User: The target is an acyltransferase from Dermabacteraceae, possibly a single domain of it.

Target sequence: MPDALPDTAADDPIVDGLPVIDLPGGATIHRAHLSEIDPVTVYLLAKLRQDVFTLEQHATDADLDGRELEPGTTILWVRTADGEPAAHIRVLTQPDGTLRIGRLAVRKQNRRDGFGGRIMRAALDLTHRIDPEAEVHIDAQAYLEKWYLGMGYETTGPVFMEAGIEHVPMVYRHPR

Starting minibinder, 76 residues: GLHFNWELDDDAGGDDEEARRRRAHAQIFKAILAEQAVRKYASFSDDSDEEERRELREYVEEQLALLRAYAARPSQ

In silico complex, binder last:
């Protein structure tokens, strides 16, 4: 049975051992498994995703898919001084040994603060820590393809519809 | 209508903090799931959306089953 989580013995992250990352302006990035997060923060993260994907973007599929319950899933979020999450992303482990990033959401009032790029970089750094040899896959909203290409992702297939929104499949491979 | 068994078993794991945290997470996630389901159901316009209603019911039932299993996990 292939493991869902990479076994990187010396580098295998224990969720409660992941330090907070300081950002310019006093914001911070936090990283944890769902079981390590206080219930109010869990609620606010789900609310952020509902506000962005369901209410603003009118995604036709329900946002919750159960993947946060898997032991191999790490949630990353930006906390600002007001205590509410300003950005969210998740890193999934796949049965085939690849990693997947998704659910990138930035609170509307923070979209000029650079948090999307910061949290994507933090997610990519985490994937390197998990398995520097693993491919990291995303299904990017198509209007963001150029932005992801600039970060080092490569497009791997044609545009497709998911939840009523155009996406492109892309991959990131860590430099050697 | 929109009728699901929203009950979760919250007696799993006794008094330890991890079990209490999982039950609290499951209750919060259940409330969010209910709100999302209500909003999505309201977006269906007429009887021609029968497949979408069935898909939503199946999705919500799957999520509730996952939340029950999560809440029932033994403590580490």
């Amino acid at each position: 049975m292939p493991d869902a989580l990479p076994d990187t013995a010396a580098d295998d992250p224990i969720v409660d051992g992941l330090p907070v990352i300081d950002l310019p302006g006093g914001a911070t990035i936090h990283r944890a498994h769902l079981s390590e997060i206080d219930p109010v923060t869990v609620y606010l993260l789900a609310k952020l995703r509902q506000d962005v994907f369901t209410l603003e973007q009118h995604a036709t599929d329900a946002d919750l898919d159960g993947r946060e319950l898997e032991p191999g899933t790490t949630i990353l979020w930006v906390r600002t001084a007001d205590g509410e999450p300003a950005a969210h992303i998740r890193v999934l482990t796949q049965p085939d040994g690849t990693l997947r990033i998704g659910r990138l959401a930035v609170r509307k009032q923070n979209r000029r603060d650079g948090f999307g790029g910061r949290i994507m970089r933090a997610a990519l750094d985490l994937t390197h820590r998990i398995d520097p040899e693993a491919e990291v896959h995303i299904d990017a909203q198509a209007y963001l393809e150029k932005w992801y290409l600039g970060m080092g992702y490569e497009t791997t297939g044609p545009v497709f519809m998911e939840a009523g929104i155009e996406h492109v499949p892309m991959v990131y491979r860590h430099p050697r | 209508g929109l009728h699901f068994n929203w009950e979760l078993d919250d007696d799993a794991g006794g008094d330890d903090e991890e079990a209490r945290r999982r039950r609290a997470h499951a209750q919060i996630f259940k409330a969010i799931l209910a709100e999302q389901a209500v909003r999505k159901y309201a977006s269906f316009s007429d009887d021609s959306d029968e497949e979408e209603r069935r898909e939503l019911r199946e999705y919500v039932e799957e999520q509730l089953a996952l939340l029950r299993a999560y809440a029932a996990r033994p403590s580490q």

How does this design sit on the target?

Model: Every structure and outcome here comes from computational prediction, with no binding measured. The binder uses two helices. On the first, Ala24, His25 and Ile28 gather around target Pro39, while Phe29, Ile32 and Gln36 meet target Leu64. Binder Arg21 and His25 hydrogen-bond to the backbone of target Ser35 and Ile37, respectively. On the second helix, Tyr59 and Gln63 bond to the backbone of a target loop at Leu64 and Gly66, and binder Tyr70 rests against target Leu69.

User: What happens with serine in place of the binder's His25?

Model: This edit is expected to hurt. Histidine lies against target Ser35, Pro39 and Val42 while making its backbone hydrogen bond. Serine is probably too short for both jobs, and the variant has no reliable placement. The starting design remains the incumbent, the best so far.

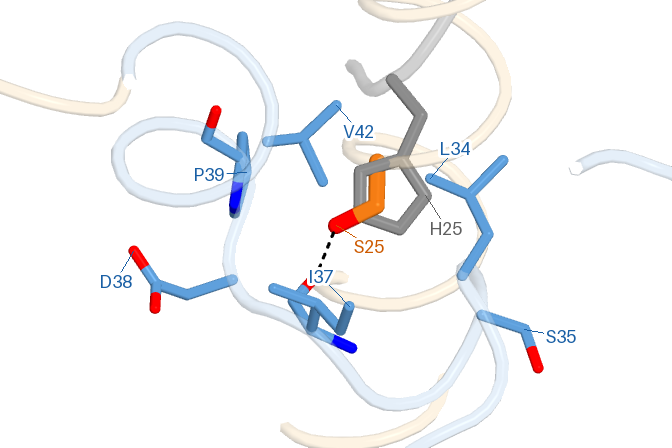
Serine in place of His25 near target Ser35, Ile37, Pro39 and Val42, with the old side chain gray, the new one orange and target residues blue. Dashes in these pictures mark polar contacts in a single prediction; the text follows the consensus of the predictions, so the two can differ.

User: How about valine in place of Ile28, glutamate in place of Gln36 and tryptophan in place of Tyr59?

Model: Together they are predicted to stabilize the complex, and all three enter the incumbent. Val28 keeps target Tyr43 but loses Pro39, and Glu36 shifts from target Leu64 to Ala62. Trp59 retains target Ala62 and the backbone bond to Leu64, though not the packing on Leu64. Elsewhere, binder His25 gains target Leu34, binder Phe29 gains target Leu69, and binder Arg39 leaves target Leu55. No single edit can be credited.

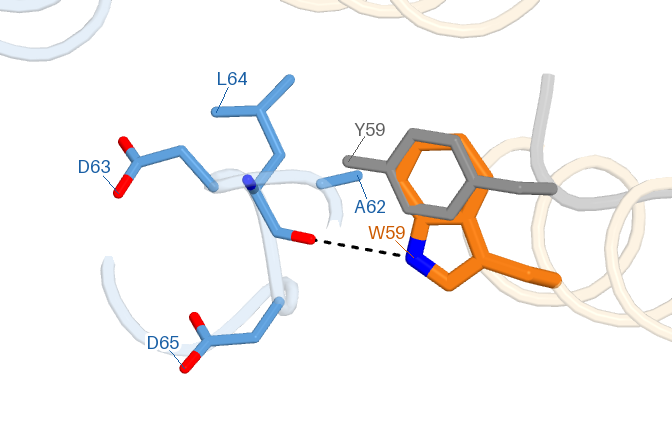
Tryptophan in place of Tyr59, beside target Ala62 and Leu64.

User: And aspartate in place of Glu36, glutamate in place of Gln63 and isoleucine in place of Leu66?

Model: That variant is far inferior by the score and cannot be placed with confidence. In the incumbent, Glu36 touches target Ala62, Gln63 engages target Asp65 and Gly66, and Leu66 only grazes that region. A new negative charge beside target Asp65 may be unfavorable, but the three effects are mixed together.

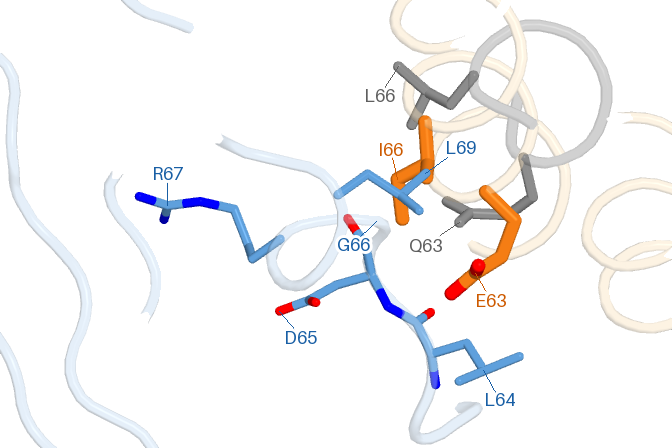
Glutamate in place of Gln63 and isoleucine in place of Leu66, overlaid on the incumbent's pose near target Asp65, Gly66 and Leu69.

User: What about aspartate in place of Glu36 alone?

Model: It is expected to hurt badly by itself. Glutamate reaches target Ala62, whereas the aspartate variant has no dependable pose. The charge is unchanged, so the shorter reach is a plausible cause. This edit could suffice to explain the previous result.

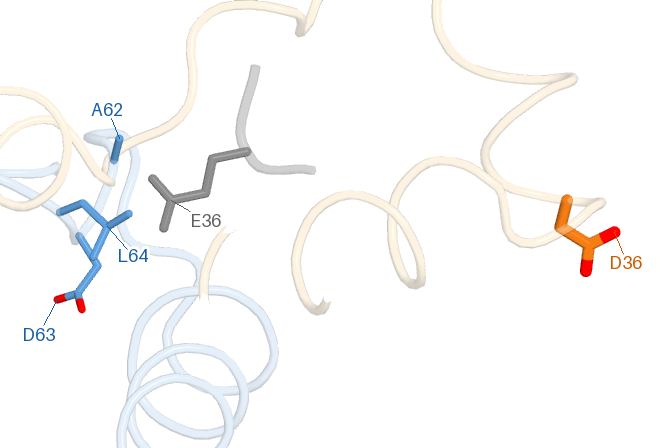
Aspartate in place of Glu36, overlaid on the incumbent's pose near target Ala62, Asp63 and Leu64.

User: Suppose the binder has phenylalanine in place of Leu33, leucine in place of Glu36 and arginine in place of Lys40?

Model: The combination is predicted to destabilize the complex greatly. Beforehand, Leu33 brushes target Leu64, Glu36 meets target Ala62, and Lys40 bonds to the backbone of target Thr60. Afterward the docking is uncertain. Added bulk along this loop could be responsible, though no edit is isolated.

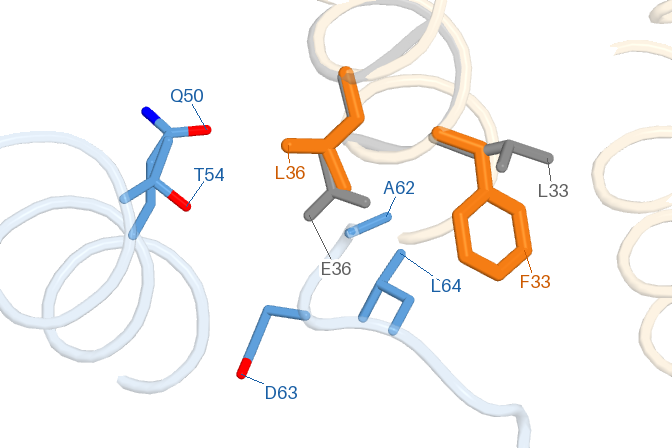
Leucine in place of Glu36 and phenylalanine in place of Leu33, overlaid on the incumbent's pose near target Ala62 and Leu64.

User: What does tyrosine in place of Leu67 do?

Model: By the score, it is far inferior. This second-helix leucine makes a nonpolar contact with target Leu69. A larger ring with a polar tip may not fit there, and no trustworthy arrangement emerges.

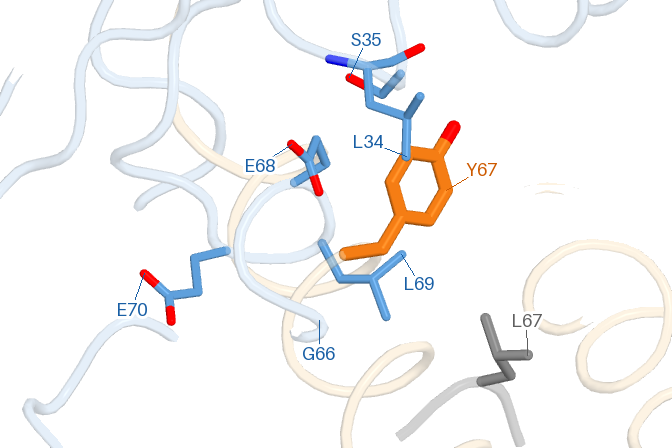
Tyrosine in place of Leu67, overlaid on the incumbent's pose near target Leu34 and Leu69.

User: And leucine in place of Phe29?

Model: Leucine is expected to hurt. The phenylalanine ring sits against a hydrophobic patch of target Leu34, Val42, Leu64 and Leu69, which the smaller side chain only skims. Binder Ile32 gains target Tyr43, but binder His25 loses target Val42, and binder Trp59 loses its backbone bond. Filling the patch appears to support neighboring contacts too.

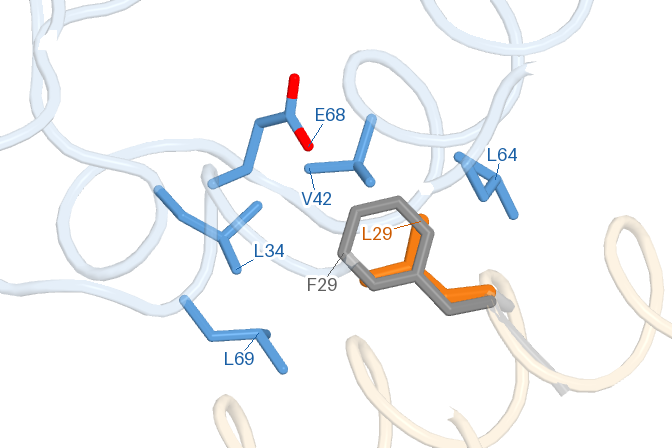
Leucine in place of Phe29, among target Leu34, Val42, Leu64 and Leu69.

User: How does isoleucine in place of Val28 fare?

Model: It is superior by the score and joins the incumbent. Restoring the starting residue recovers target Pro39 while keeping Tyr43, probably because the extra carbon spans both rings. This apparently outweighs the loss of two hydrogen bonds, from binder His25 and Trp59 to the backbone of target Leu34 and Leu64. A favorable group of edits can thus include one worth undoing.

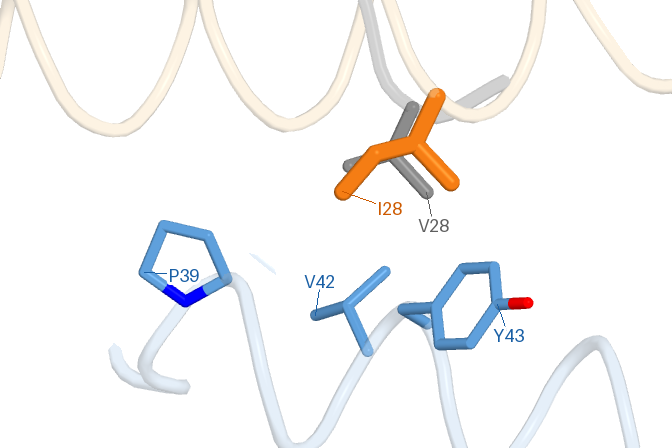
Isoleucine in place of Val28, beside target Pro39, Val42 and Tyr43.

User: What about leucine in place of Arg22?

Model: This is predicted to destabilize the complex severely, leaving its geometry unresolved. Arg22, on the first helix, hardly reaches target Ser35, so the contacts do not explain the loss. Its positive charge might suit this acidic target.

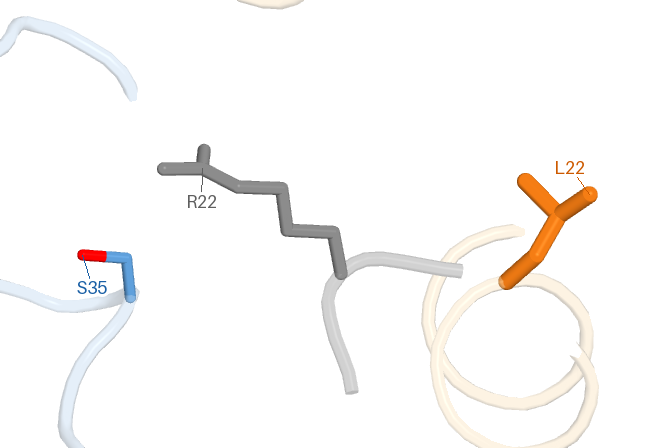
Leucine in place of Arg22, overlaid on the incumbent's pose near target Ser35.

User: What comes of isoleucine in place of Phe29, phenylalanine in place of Trp59 and isoleucine in place of Leu67?

Model: They are expected to hurt greatly, and the binder finds no convincing position. The replaced residues cover the hydrophobic patch, target Ala62 and target Leu69, respectively. All three replacements are nonpolar, which suggests a problem of shape without showing where it lies.

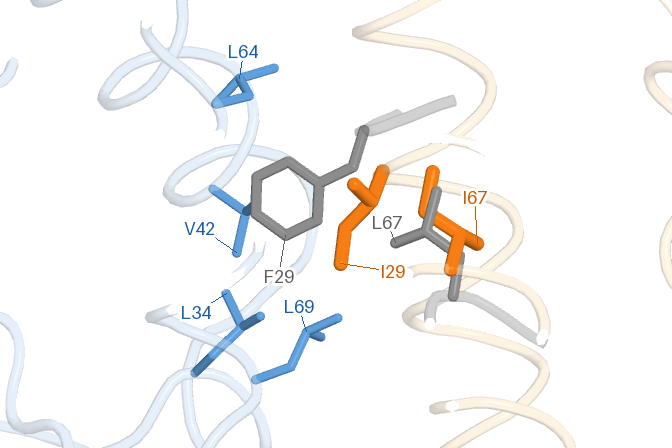
Isoleucine in place of both Phe29 and Leu67, near target Leu34, Val42, Leu64 and Leu69.

User: And tryptophan in place of Phe29 with threonine in place of Glu35?

Model: The pair is far inferior by the score, with no reliable pose. Tryptophan may be too large for the patch that phenylalanine covers. Binder Glu35 only grazes target Gln50, but its replacement could also contribute.

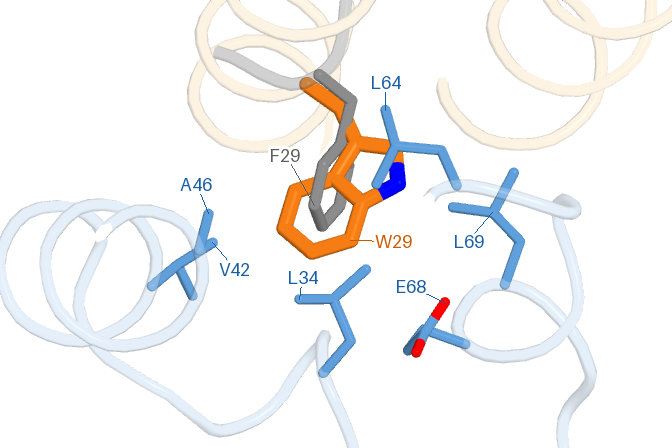
Tryptophan in place of Phe29, near target Leu34, Val42, Leu64 and Leu69.

User: What does phenylalanine in place of Tyr70 change?

Model: It is predicted to destabilize the complex sharply. Tyr70 lies against target Leu34 and Leu69, and without its hydroxyl the docking becomes uncertain. Phenylalanine should offer similar packing, so these contacts leave the result unexplained.

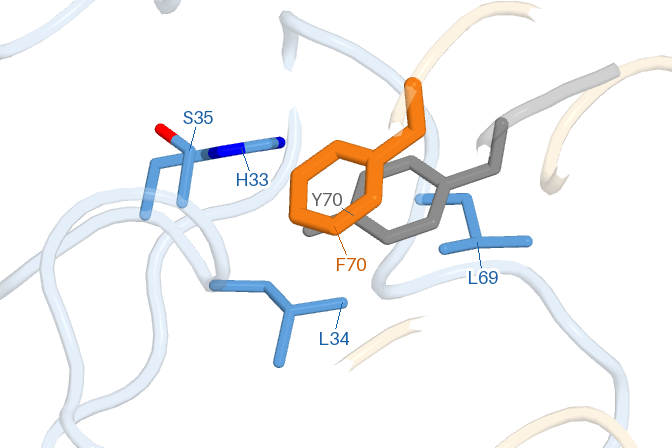
Phenylalanine in place of Tyr70, beside target Leu34 and Leu69.

User: How about isoleucine in place of Ala24?

Model: That edit is expected to hurt a great deal. Alanine's methyl group sits directly against target Pro39, and the variant cannot be positioned confidently. A branched side chain probably crowds this close approach.

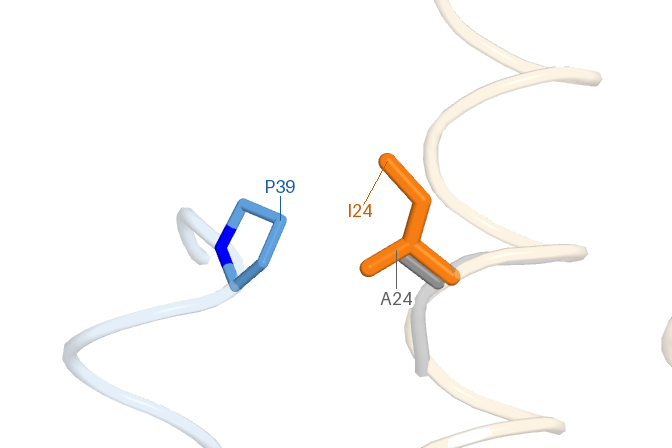
Isoleucine in place of Ala24, beside target Pro39.

User: And leucine in place of Ile32?

Model: The two are about level by the score, so the incumbent keeps isoleucine. Packing against target Leu64 gives way to faint contact with target Ala46 and Gln50, suggesting some freedom in side-chain shape here.

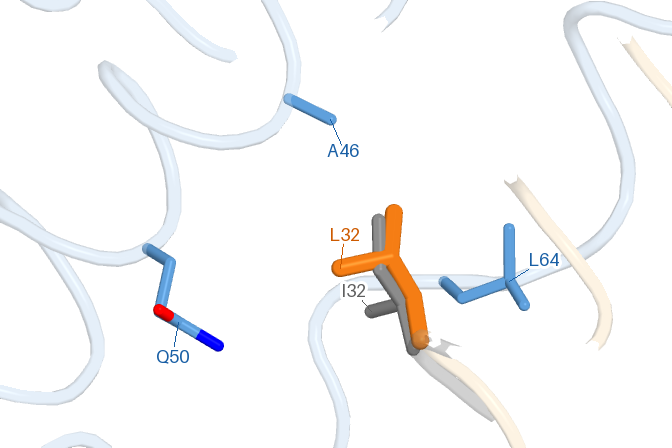
Leucine in place of Ile32, near target Ala46, Gln50 and Leu64.

User: What happens with glutamate in place of Tyr41?

Model: It is expected to help, and it is carried forward. Neither residue at this first-helix position contacts the target steadily, and binder Gln63 loses its packing on target Asp65, so the contacts do not account for the gain. Glutamate may simply suit this part of the binder's helix better.

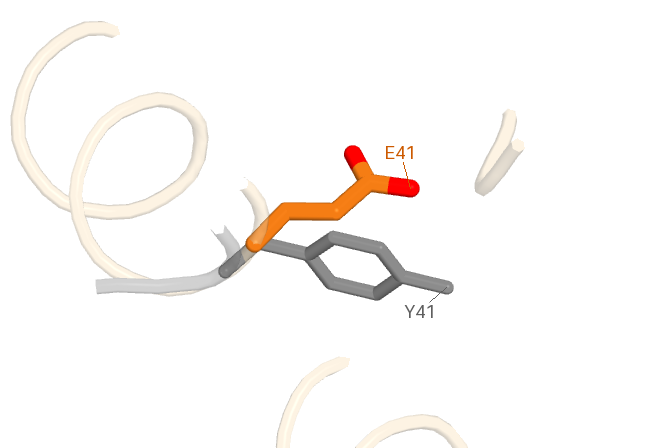
Glutamate in place of Tyr41, with no target residue near enough to draw.

User: What about glutamate in place of Phe29?

Model: This variant is far inferior by the score and has no settled placement. It trades the ring that meets target Leu34, Val42, Leu64 and Leu69 for a carboxylate, which is probably costly to bury among nonpolar side chains.

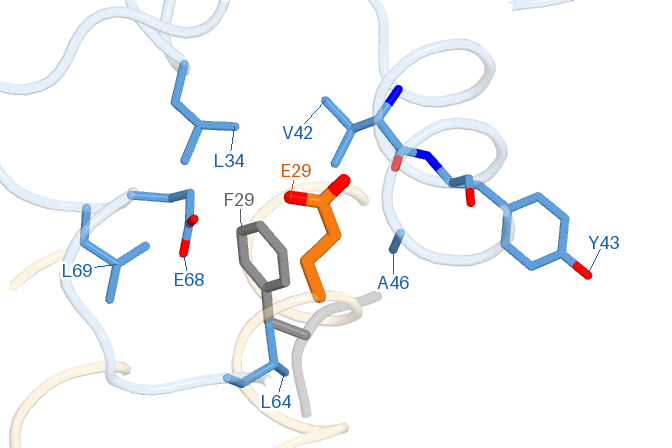
Glutamate in place of Phe29, overlaid on the incumbent's pose near target Leu34, Val42, Leu64 and Leu69.

User: And aspartate in place of Glu35?

Model: The edit is predicted to destabilize the complex substantially. Both residues merely brush target Gln50, so the contacts offer no explanation. Aspartate's weaker tendency to form helices is one possibility.

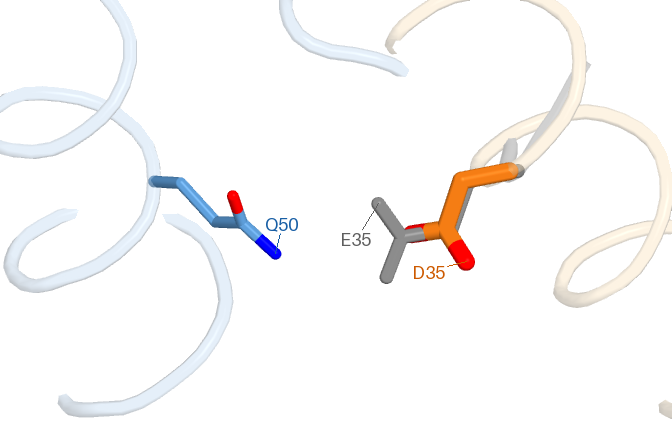
Aspartate in place of Glu35, near target Gln50.

User: How do tyrosine in place of Glu36 and tyrosine in place of Trp59 fare?

Model: Together they are predicted to stabilize the complex, and this variant becomes the incumbent. Binder Tyr36 keeps the contact with target Ala62 but gives up a hydrogen bond that glutamate makes to the backbone of target Asp63. Binder Tyr59 also meets target Ala62 and restores the bond to the Leu64 backbone. The two rings may fit this loop better, though their contributions cannot be separated.

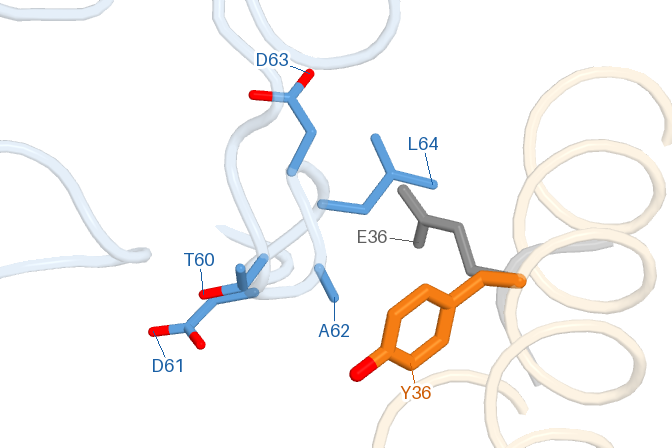
Tyrosine in place of Glu36, along the target loop from Thr60 to Leu64.

User: Which design is best overall?

Model: This incumbent, which is far superior to the start by the score and has a confidently predicted interface. Positions 28 and 59 are back to their starting residues, leaving just tyrosine in place of Gln36 and glutamate in place of Tyr41.

Final sequence: GLHFNWELDDDAGGDDEEARRRRAHAQIFKAILAEYAVRKEASFSDDSDEEERRELREYVEEQLALLRAYAARPSQ

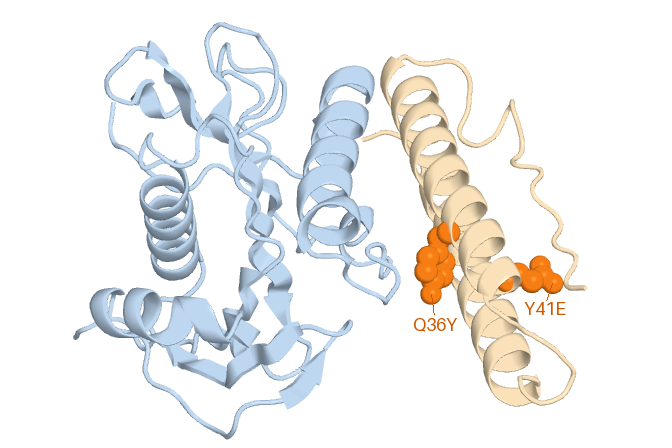
The whole final complex, with the target pale blue, the binder pale orange and side chains that differ from the start as orange spheres.

User: What does this target want from a binder?

Model: The predictions favor a closely fitted nonpolar center bordered by hydrogen bonds to the target's backbone. Binder Phe29 covers target Leu34, Val42, Leu64 and Leu69. Binder Ile28 spans target Pro39, Val42 and Tyr43, with a small alanine at position 24 beside it. Binder Leu67 and Tyr70 meet target Leu69, while position 32 accepts isoleucine or leucine.

Around that center, they favor binder Arg21, His25, Tyr59, Gln63 and Arg73, which bond to the backbone of target Ser35, Ile37, Leu64, Gly66 and Leu69, respectively. They also favor binder Tyr36 together with Tyr59 against target Ala62, and glutamate at binder position 41, off the interface.

In the binder, they disfavor a smaller or charged residue at 29, serine at 25, added bulk at 24 or 67, and aspartate at 35 or 36. They also argue against leucine at 22 and phenylalanine at 70, where direct contacts give little warning of the cost.